Client: The target is UPF0102 protein KBB46_00415, from the Patescibacteria group: MAKHNEVGKIGEGIAKEFLMGKGFIFVSANYRKPYGEIDLIFKDISNKYVFIEVKSVSWETPTTGNPSVSHETPHPEENIHPQKIQRLKRVIQTYLVSHEIVGDWQFDVIAVFLDQKNQNAKIRHLKNIILET

The starting antibody Fv, numbered sequentially along each chain, is: VH: EVQLVQSGAEVKKPGSSVKVSCKASGYNFRIYHISWVRQAPGQGLEWMGEILPGLDSSYYAQKFQGRVTITADESTSTAYMELSSLRSEDTAVYYCARDQDPDTWALLYWGQGTLVTVSS VL: NFMLTQPHSVSESPGKTVTISCTRSSGSITDYDVQWYQQRPGSAPTTVIYRNNERPSGVPDRFSGSIDSSSNSASLTISGLKTEDEADYYCQSDSGSEEILVFGGGTKLTVL

Predicted structure:
Amino acid sequence: MAKHNEVGKIGEGIAKEFLMGKGFIFVSANYRKPYGEIDLIFKDISNKYVFIEVKSVSWETPTTGNPSVSHETPHPEENIHPQKIQRLKRVIQTYLVSHEIVGDWQFDVIAVFLDQKNQNAKIRHLKNIILET
Amino acid sequence: EVQLVQSGAEVKKPGSSVKVSCKASGYNFRIYHISWVRQAPGQGLEWMGEILPGLDSSYYAQKFQGRVTITADESTSTAYMELSSLRSEDTAVYYCARDQDPDTWALLYWGQGTLVTVSS
Amino acid sequence: NFMLTQPHSVSESPGKTVTISCTRSSGSITDYDVQWYQQRPGSAPTTVIYRNNERPSGVPDRFSGSIDSSSNSASLTISGLKTEDEADYYCQSDSGSEEILVFGGGTKLTVL
């Protein structure tokens, strides 16, 4: 797991378990090249490759409900930064070429909202995000 | 067996360019990165950049950005590294090296090296 | 950027065990794979360890690699030391966010 902090590592593990519970087949984690990284790679039940960005947020939920510290963005459904879109496109294409994949694929975002005090998590699975600018 | 065979030694003047070739055999050239690594006399190894031939996608170390061009020709299974605006400190042995497999950054197969000497 | 720091030289007698360290200056050593290369004088490097502790085919099992998170370092261990093991040894890892491959400065192993 090539995450910088504990929130990110926990979130990635939760996302992995969530997808496996939906019948997705785990392929790889933390596929990394100099120009970018893919957090998780799965196949769905139709054997379609699914490339996944995991976004983790820690909460101080009892008093504020504010998902603030140690996270990238509170609104994972918002547009991914253009520079990151280009890096993701490049690393996905690298994976496809290197593994000789010629069929359909998709890119998903899984947002994990962690309440570490209560050891709970809320997940949003944003399917088939288009990597266009 | 995997083999990387490089072009011969070169002597160059400052301000000129050099293009070193690396002919690959024994594997599917398209799907593995080839890196270029140099070693100045008495010095350590220095990564210059890489290419994935099947995507024609190159990536360069920041130090060499603007002076290095890495290319590949699938029809001949040959990678090239061109370094421009040569200086005396570019005198080095230049190696090509292939990844261990598509999923790692480990350099497993190395070319024999090409000595480039830059002198007035 | 980060650095990989190796001792400049180590020496040991035939038949003994030597360990060469490789300390990472930033980022966790456990988050990135470490490779080890052997370079004999006048020759291209060859890979003796990849993915921290795996040996390519043909590398003797007296070569081993390890990771220590507490010191943020990797180690190459050569047991049953032979005179042909006399070489320069380089560790290598990656930058993650810096988009480069980084080599350690190299360690000259002398077998007395």

Consultant: Every structure and binding outcome here is a computed prediction rather than a measurement.

Client: The first trial changes heavy Leu55, which rests against target Gln93 and Val97, to Tyr. Does that leave binding intact?

Consultant: No, it severely impairs predicted binding. No reliable pose emerges, but a bulky aromatic ring in CDR-H2 may fit poorly against this target helix. The start remains the working design.

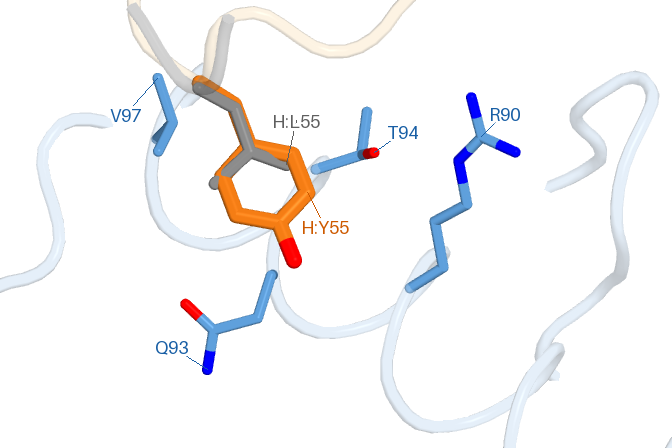
Heavy Leu55 to Tyr, with the old side chain gray, the new one orange, and target Arg90, Gln93, Thr94 and Val97 blue. Each close-up shows one of several predicted models, with close polar atoms joined by dashes; the text counts only contacts that most of the models share.

Client: Heavy Leu52 lies against target Thr94 and Val97, and light Gly96 grazes target Arg32. True or false: heavy Leu52 to Trp with light Gly96 to Arg strengthens binding.

Consultant: False; modelled binding gets much weaker, and the pose is uncertain. Trp could crowd the helix, or the new Arg could repel target Arg32.

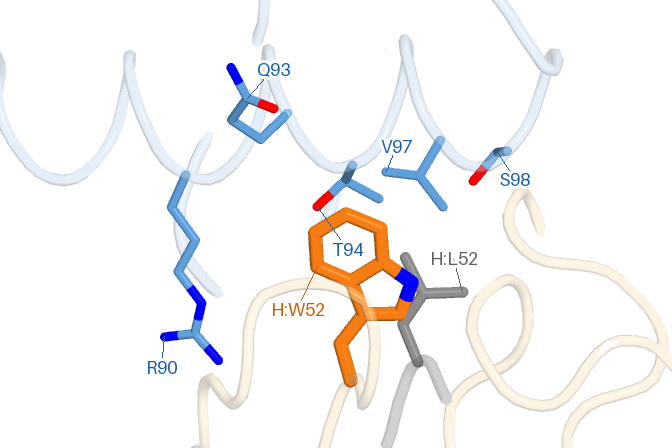
Heavy Leu52 to Trp, beside target Thr94, Val97 and Ser98.

Client: Consider heavy Leu52 to Ile, at that same helix contact, with heavy Arg30 to His, where Arg just brushes target Val97. Does the pair raise, lower or preserve binding?

Consultant: It lowers predicted binding sharply, leaving no dependable pose. Ile branches closer to the backbone than Leu, so shape may matter, though His could equally be responsible.

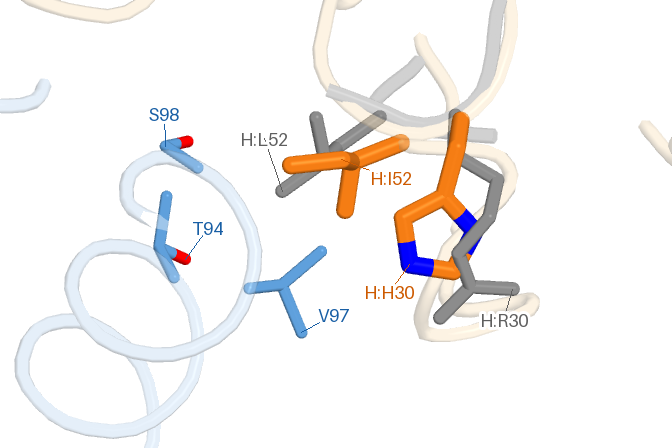
Heavy Leu52 to Ile and Arg30 to His, with target Thr94, Val97 and Ser98.

Client: Light Asp94, in CDR-L3, forms a salt bridge with target Arg32. Does light Asp94 to Leu confer improved recognition?

Consultant: Yes, predicted recognition improves greatly, and the edit enters the working design. Leu settles against target Pro34. Heavy Asp103 now meets target Tyr31, and backbone hydrogen bonds link heavy Thr104 to target Lys33 and light Asp31 to target Arg32, while heavy Trp105 leaves target Lys33 and Pro34. Nonpolar contact with the proline ring, plus these adjustments, seems worth more than the salt bridge.

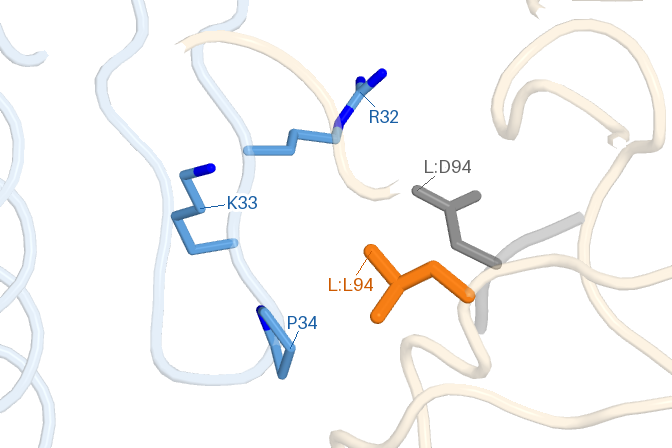
Light Asp94 to Leu, beside target Arg32, Lys33 and Pro34.

Client: Heavy Gly54 skims target Val97. Heavy Pro102 touches target Ser98 and makes a backbone hydrogen bond to target Lys33. Is heavy Gly54 to Lys with heavy Pro102 to Ser favourable or unfavourable?

Consultant: Strongly unfavourable for predicted binding, with no trustworthy pose. Glycine permits unusual backbone angles and proline restricts them, so either edit might disturb its loop.

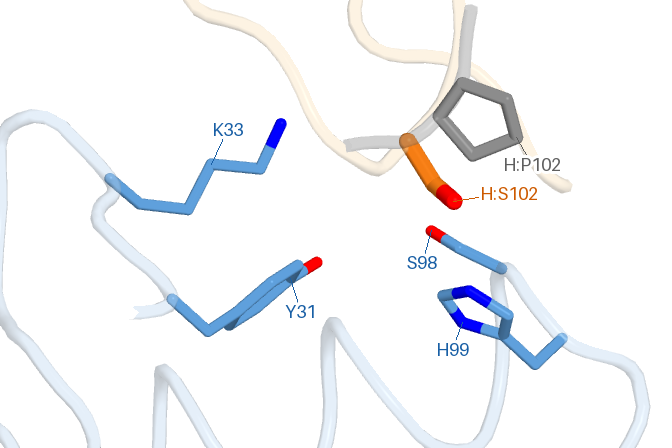
Heavy Pro102 to Ser, with target Tyr31, Lys33, Ser98 and His99.

Client: Light Asn53 has no stable target contact, while light Glu99 forms a salt bridge with target Arg87. Do light Asn53 to Ser and Glu99 to Gly leave binding intact?

Consultant: Yes, and they improve it in the prediction, so both are kept. Ser makes no lasting contact, Gly only brushes target Pro34, and heavy Asp103 loses its packing against target Tyr31. These contacts don't explain the gain.

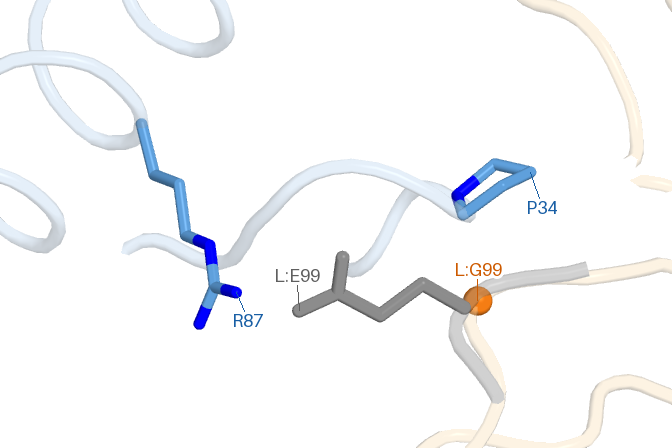
Light Glu99 to Gly, with target Pro34 and Arg87.

Client: Heavy Tyr59 lies against target Pro34, Tyr35 and Arg90, and heavy Pro102 still meets target Lys33 and Ser98. True or false: heavy Tyr59 to Asp with Pro102 to Asn strengthens binding.

Consultant: False; computed binding gets far weaker. Asn keeps proline's contacts, while Asp trades the ring's packing for a salt bridge with target Arg90. Target Pro34 gains contact with heavy Trp105 and light Gly99 but loses heavy Trp47 and light Leu101, and heavy Ile31 leaves target Glu100. Lost aromatic packing is a plausible cause, though a looser CDR-H3 could contribute.

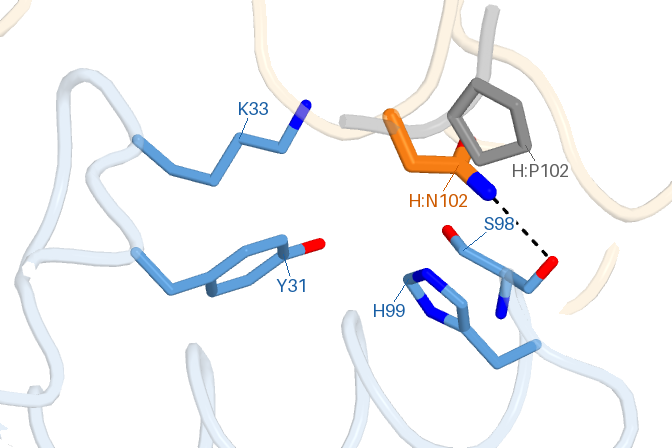
Heavy Pro102 to Asn, near target Lys33 and Ser98.

Client: Consider heavy Thr104 to Asp and light Asp31 to Gln. The old residues make backbone hydrogen bonds to target Lys33 and Arg32, respectively. Is binding raised, lowered or preserved?

Consultant: Lowered, by prediction. Both bonds survive, Gln adds packing against target Arg32, and heavy Asp103 regains target Tyr31, so the contacts leave the decline unexplained.

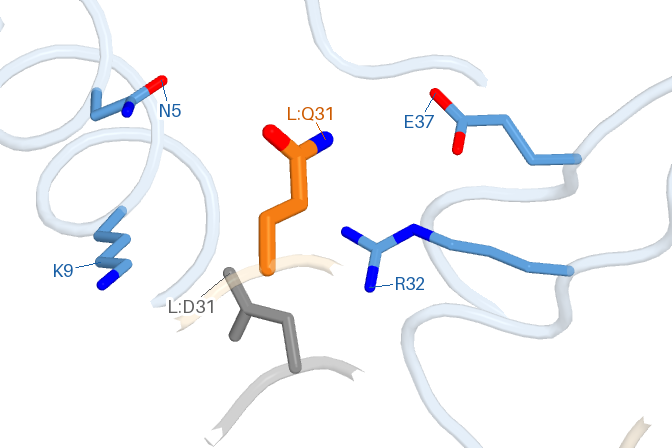
Light Asp31 to Gln, with target Asn5, Lys9, Arg32 and Glu37.

Client: Light Tyr32, in CDR-L1, leans on target Arg32. Does light Tyr32 to Trp improve recognition?

Consultant: No, predicted recognition worsens greatly. Trp still reaches target Arg32, but light Leu101 comes away from target Pro34. The larger ring may unsettle nearby packing.

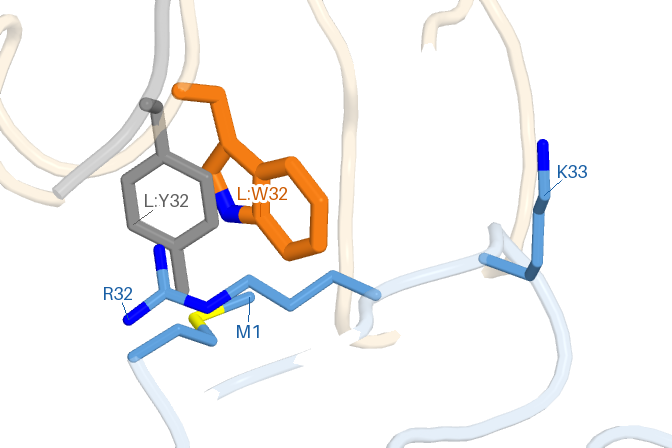
Light Tyr32 to Trp, with target Met1, Arg32 and Lys33.

Client: State whether heavy Gly54 to Ile, at the glancing contact with target Val97, is favourable or unfavourable.

Consultant: Very unfavourable for modelled binding, and the complex cannot be placed reliably. With the earlier Lys result, this suggests the CDR-H2 turn needs glycine's smallness or backbone freedom.

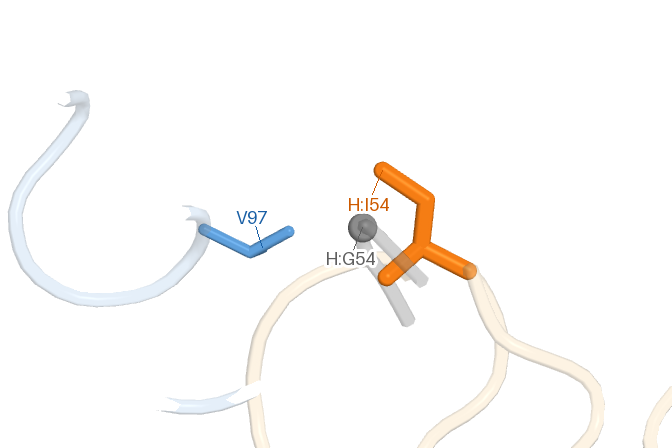
Heavy Gly54 to Ile, beside target Val97.

Client: In CDR-H3, heavy Asp99 lightly touches target Lys33, and heavy Asp103 hydrogen-bonds to target His99. Do heavy Asp99 to Trp and Asp103 to Ser leave binding intact?

Consultant: No, they badly impair expected binding. Trp lies against target Lys33 and Pro34, while Ser only skims target Tyr31, Lys33 and His99. The cost may come from the lost hydrogen bond, the added bulk, or removing negative charge near a lysine.

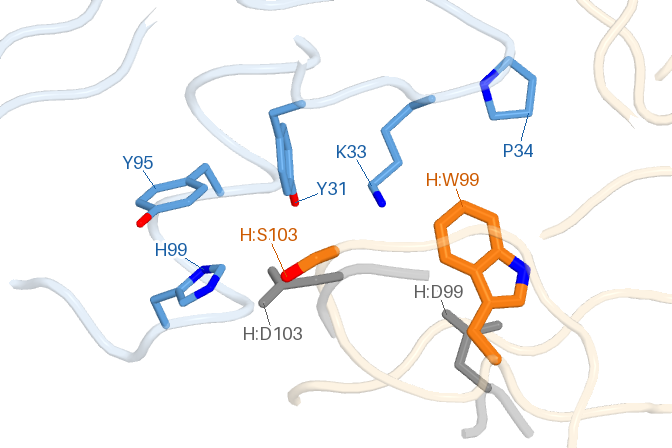
Heavy Asp99 to Trp and Asp103 to Ser, with target Tyr31, Lys33, Pro34 and His99.

Client: Heavy Asp103 bonds to target His99, and heavy Trp105 rests on target Arg32. True or false: heavy Asp103 to Asn with Trp105 to Asn strengthens binding.

Consultant: True, predicted binding improves, and both edits join the working design. Heavy Asn103 keeps the histidine bond, heavy Asn105 hydrogen-bonds to the backbone of target Arg32, and light Leu94 gains contact with target Lys33. A compact amide may suit this strand's available backbone better than a large ring does.

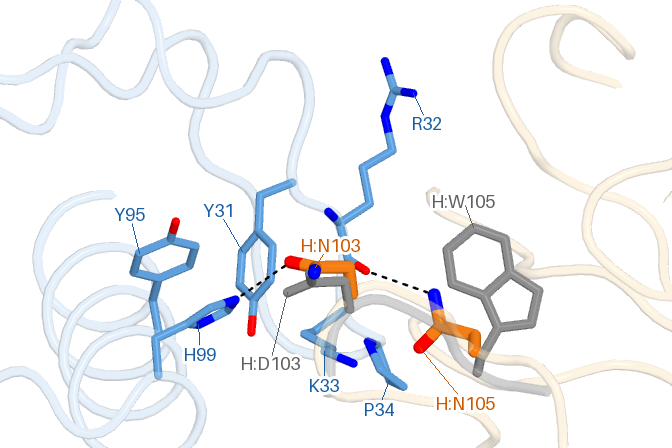
Heavy Asp103 to Asn and Trp105 to Asn, with target Arg32, Lys33 and His99.

Client: Consider light Asp31 to Tyr and Leu94 to Phe. Asp has a salt bridge with target Lys9 and a backbone hydrogen bond to target Arg32, while Leu spans target Arg32, Lys33 and Pro34. Does binding rise, fall or hold?

Consultant: It falls steeply in the prediction. Tyr keeps the backbone bond but not the salt bridge, Phe misses target Arg32, and light Leu101 loses target Pro34. Lost charge pairing and extra bulk are both possible causes.

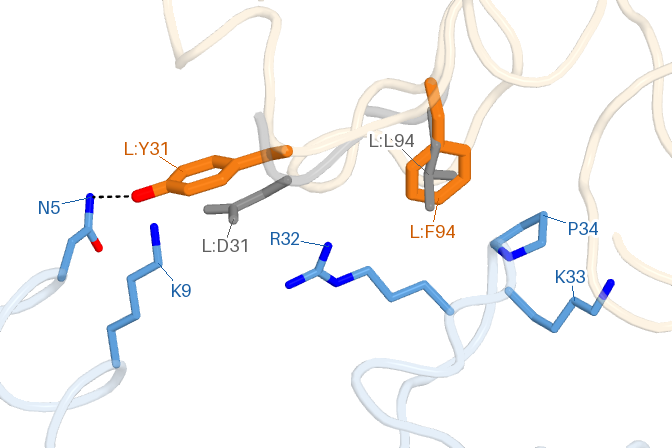
Light Asp31 to Tyr and Leu94 to Phe, with target Lys9, Arg32, Lys33 and Pro34.

Client: Does heavy Asn103 to Asp, restoring the charge at the hydrogen bond to target His99, confer improved recognition?

Consultant: No; predicted recognition is about the same, so Asn stays. Either residue makes the bond, which points to heavy Trp105 to Asn as the source of the earlier pair's gain.

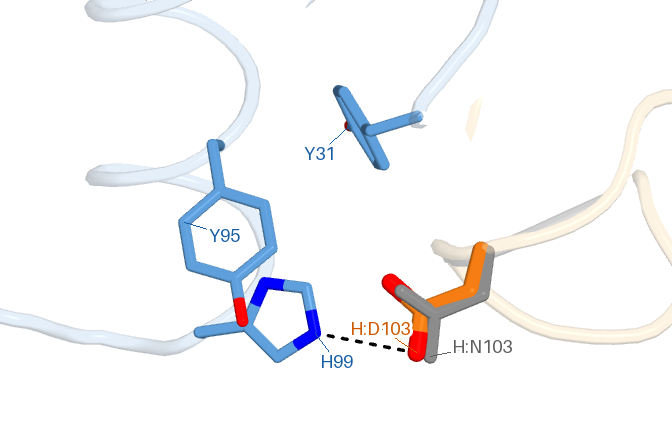
Heavy Asn103 to Asp, with target Tyr31, Tyr95 and His99.

Client: Heavy His33, in CDR-H1, sits against target Lys33 and hydrogen-bonds to target Tyr35. Is heavy His33 to Glu favourable or unfavourable?

Consultant: Neither; it looks neutral for modelled binding, and His is retained. Glu keeps those contacts and adds a salt bridge with target Lys33, while heavy Pro102 gains a backbone hydrogen bond to target Tyr31. The cost of stripping water from the charge may cancel these additions.

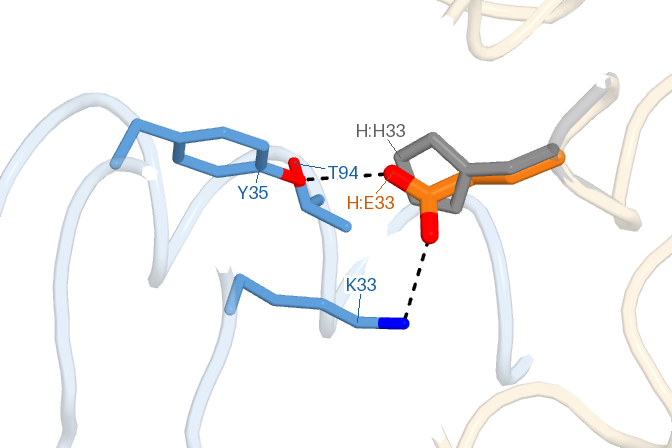
Heavy His33 to Glu, with target Lys33, Tyr35 and Thr94.

Client: Heavy Leu108 has no consistent target contact, and light Tyr32 leans on target Arg32. Do heavy Leu108 to Gly and light Tyr32 to Leu leave binding intact?

Consultant: Yes, and computed binding improves, so both carry forward. Neither new residue holds a steady target contact. Heavy Pro102 leaves target Ser98, light Leu101 leaves target Pro34, and light Asp31 loses its backbone bond to target Arg32. The contacts don't account for the improvement, and neither edit can be credited alone.

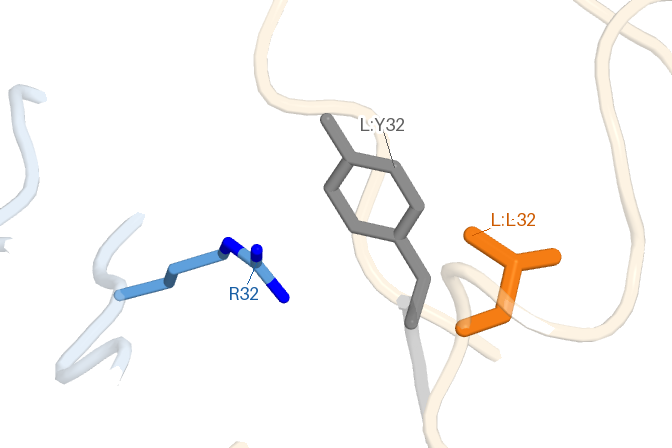
Light Tyr32 to Leu, with target Arg32.

Client: Heavy Leu52 lies against target Thr94 and Val97, and light Gly99 grazes target Pro34. True or false: heavy Leu52 to His with light Gly99 to Ile strengthens binding.

Consultant: False; predicted binding gets weaker. His keeps target Val97 and hydrogen-bonds to target Ser98, while heavy Leu55 takes over target Thr94. Ile rests on target Pro34. The helix may prefer leucine's nonpolar shape, although every replacement of heavy Leu52 comes with another edit.

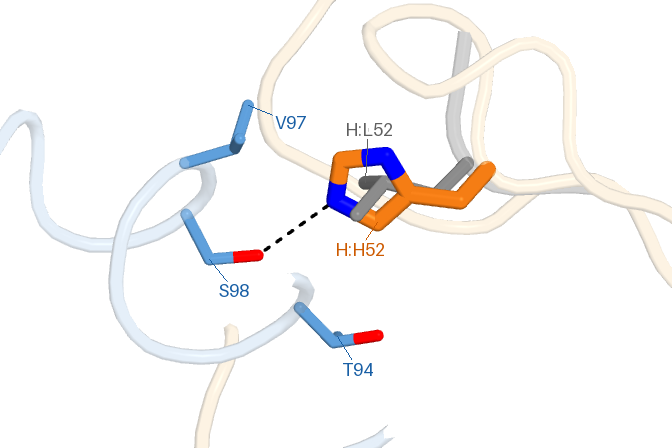
Heavy Leu52 to His, beside target Thr94, Val97 and Ser98.

Client: Which design comes out best overall?

Consultant: The working design with heavy Asp103 to Asn, Trp105 to Asn and Leu108 to Gly, plus light Tyr32 to Leu, Asn53 to Ser, Asp94 to Leu and Glu99 to Gly. Its predicted binding is far better than the start's, and its interface is modelled with confidence.

Its sequence is: VH: EVQLVQSGAEVKKPGSSVKVSCKASGYNFRIYHISWVRQAPGQGLEWMGEILPGLDSSYYAQKFQGRVTITADESTSTAYMELSSLRSEDTAVYYCARDQDPNTNALGYWGQGTLVTVSS VL: NFMLTQPHSVSESPGKTVTISCTRSSGSITDLDVQWYQQRPGSAPTTVIYRNSERPSGVPDRFSGSIDSSSNSASLTISGLKTEDEADYYCQSLSGSEGILVFGGGTKLTVL

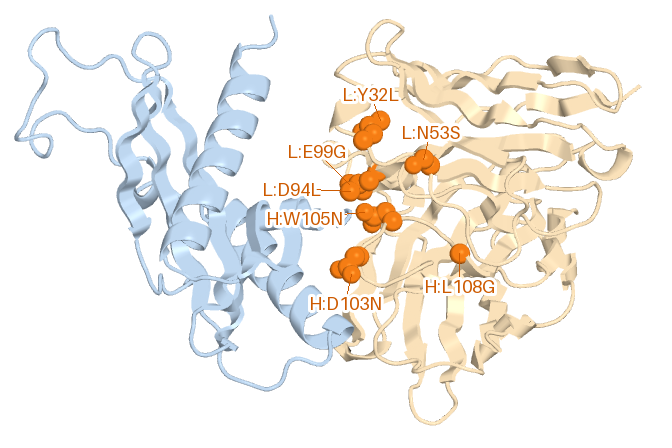
The final complex, with the target pale blue, the binder pale orange, and side chains that differ from the start as orange spheres.

Client: What does this target want from a binder?

Consultant: Along target Arg32 to Tyr35, the predictions favour nonpolar cover around the proline and polar partners beside it. Leu at light 94 is the clearest single gain, joining heavy Trp47, Glu50 and Tyr59 around target Pro34. Heavy Pro102 and Thr104 make backbone hydrogen bonds to target Lys33, heavy Asp99 pairs with its charge, and a small amide at heavy 105 bonds to the strand's backbone. Heavy 33 can be His or Glu.

Along target Arg90 to His99, they favour keeping the aliphatic heavy Leu52 and Leu55, with Gly at heavy 54 and either Asn or Asp at heavy 103. The modelled interface also has heavy Ser57 and Ser58 bonding to target Arg90, heavy Asn28 and Ile31 meeting target Glu100, and light Asp31 pairing with target Lys9.

The predictions argue against added bulk at heavy 54, heavy 55 and light 32. Less certainly, since the edits are paired, they disfavour replacing heavy Tyr59, Asp99 or Pro102, or light Asp31 or Leu94. An added salt bridge is no guarantee of better predicted binding.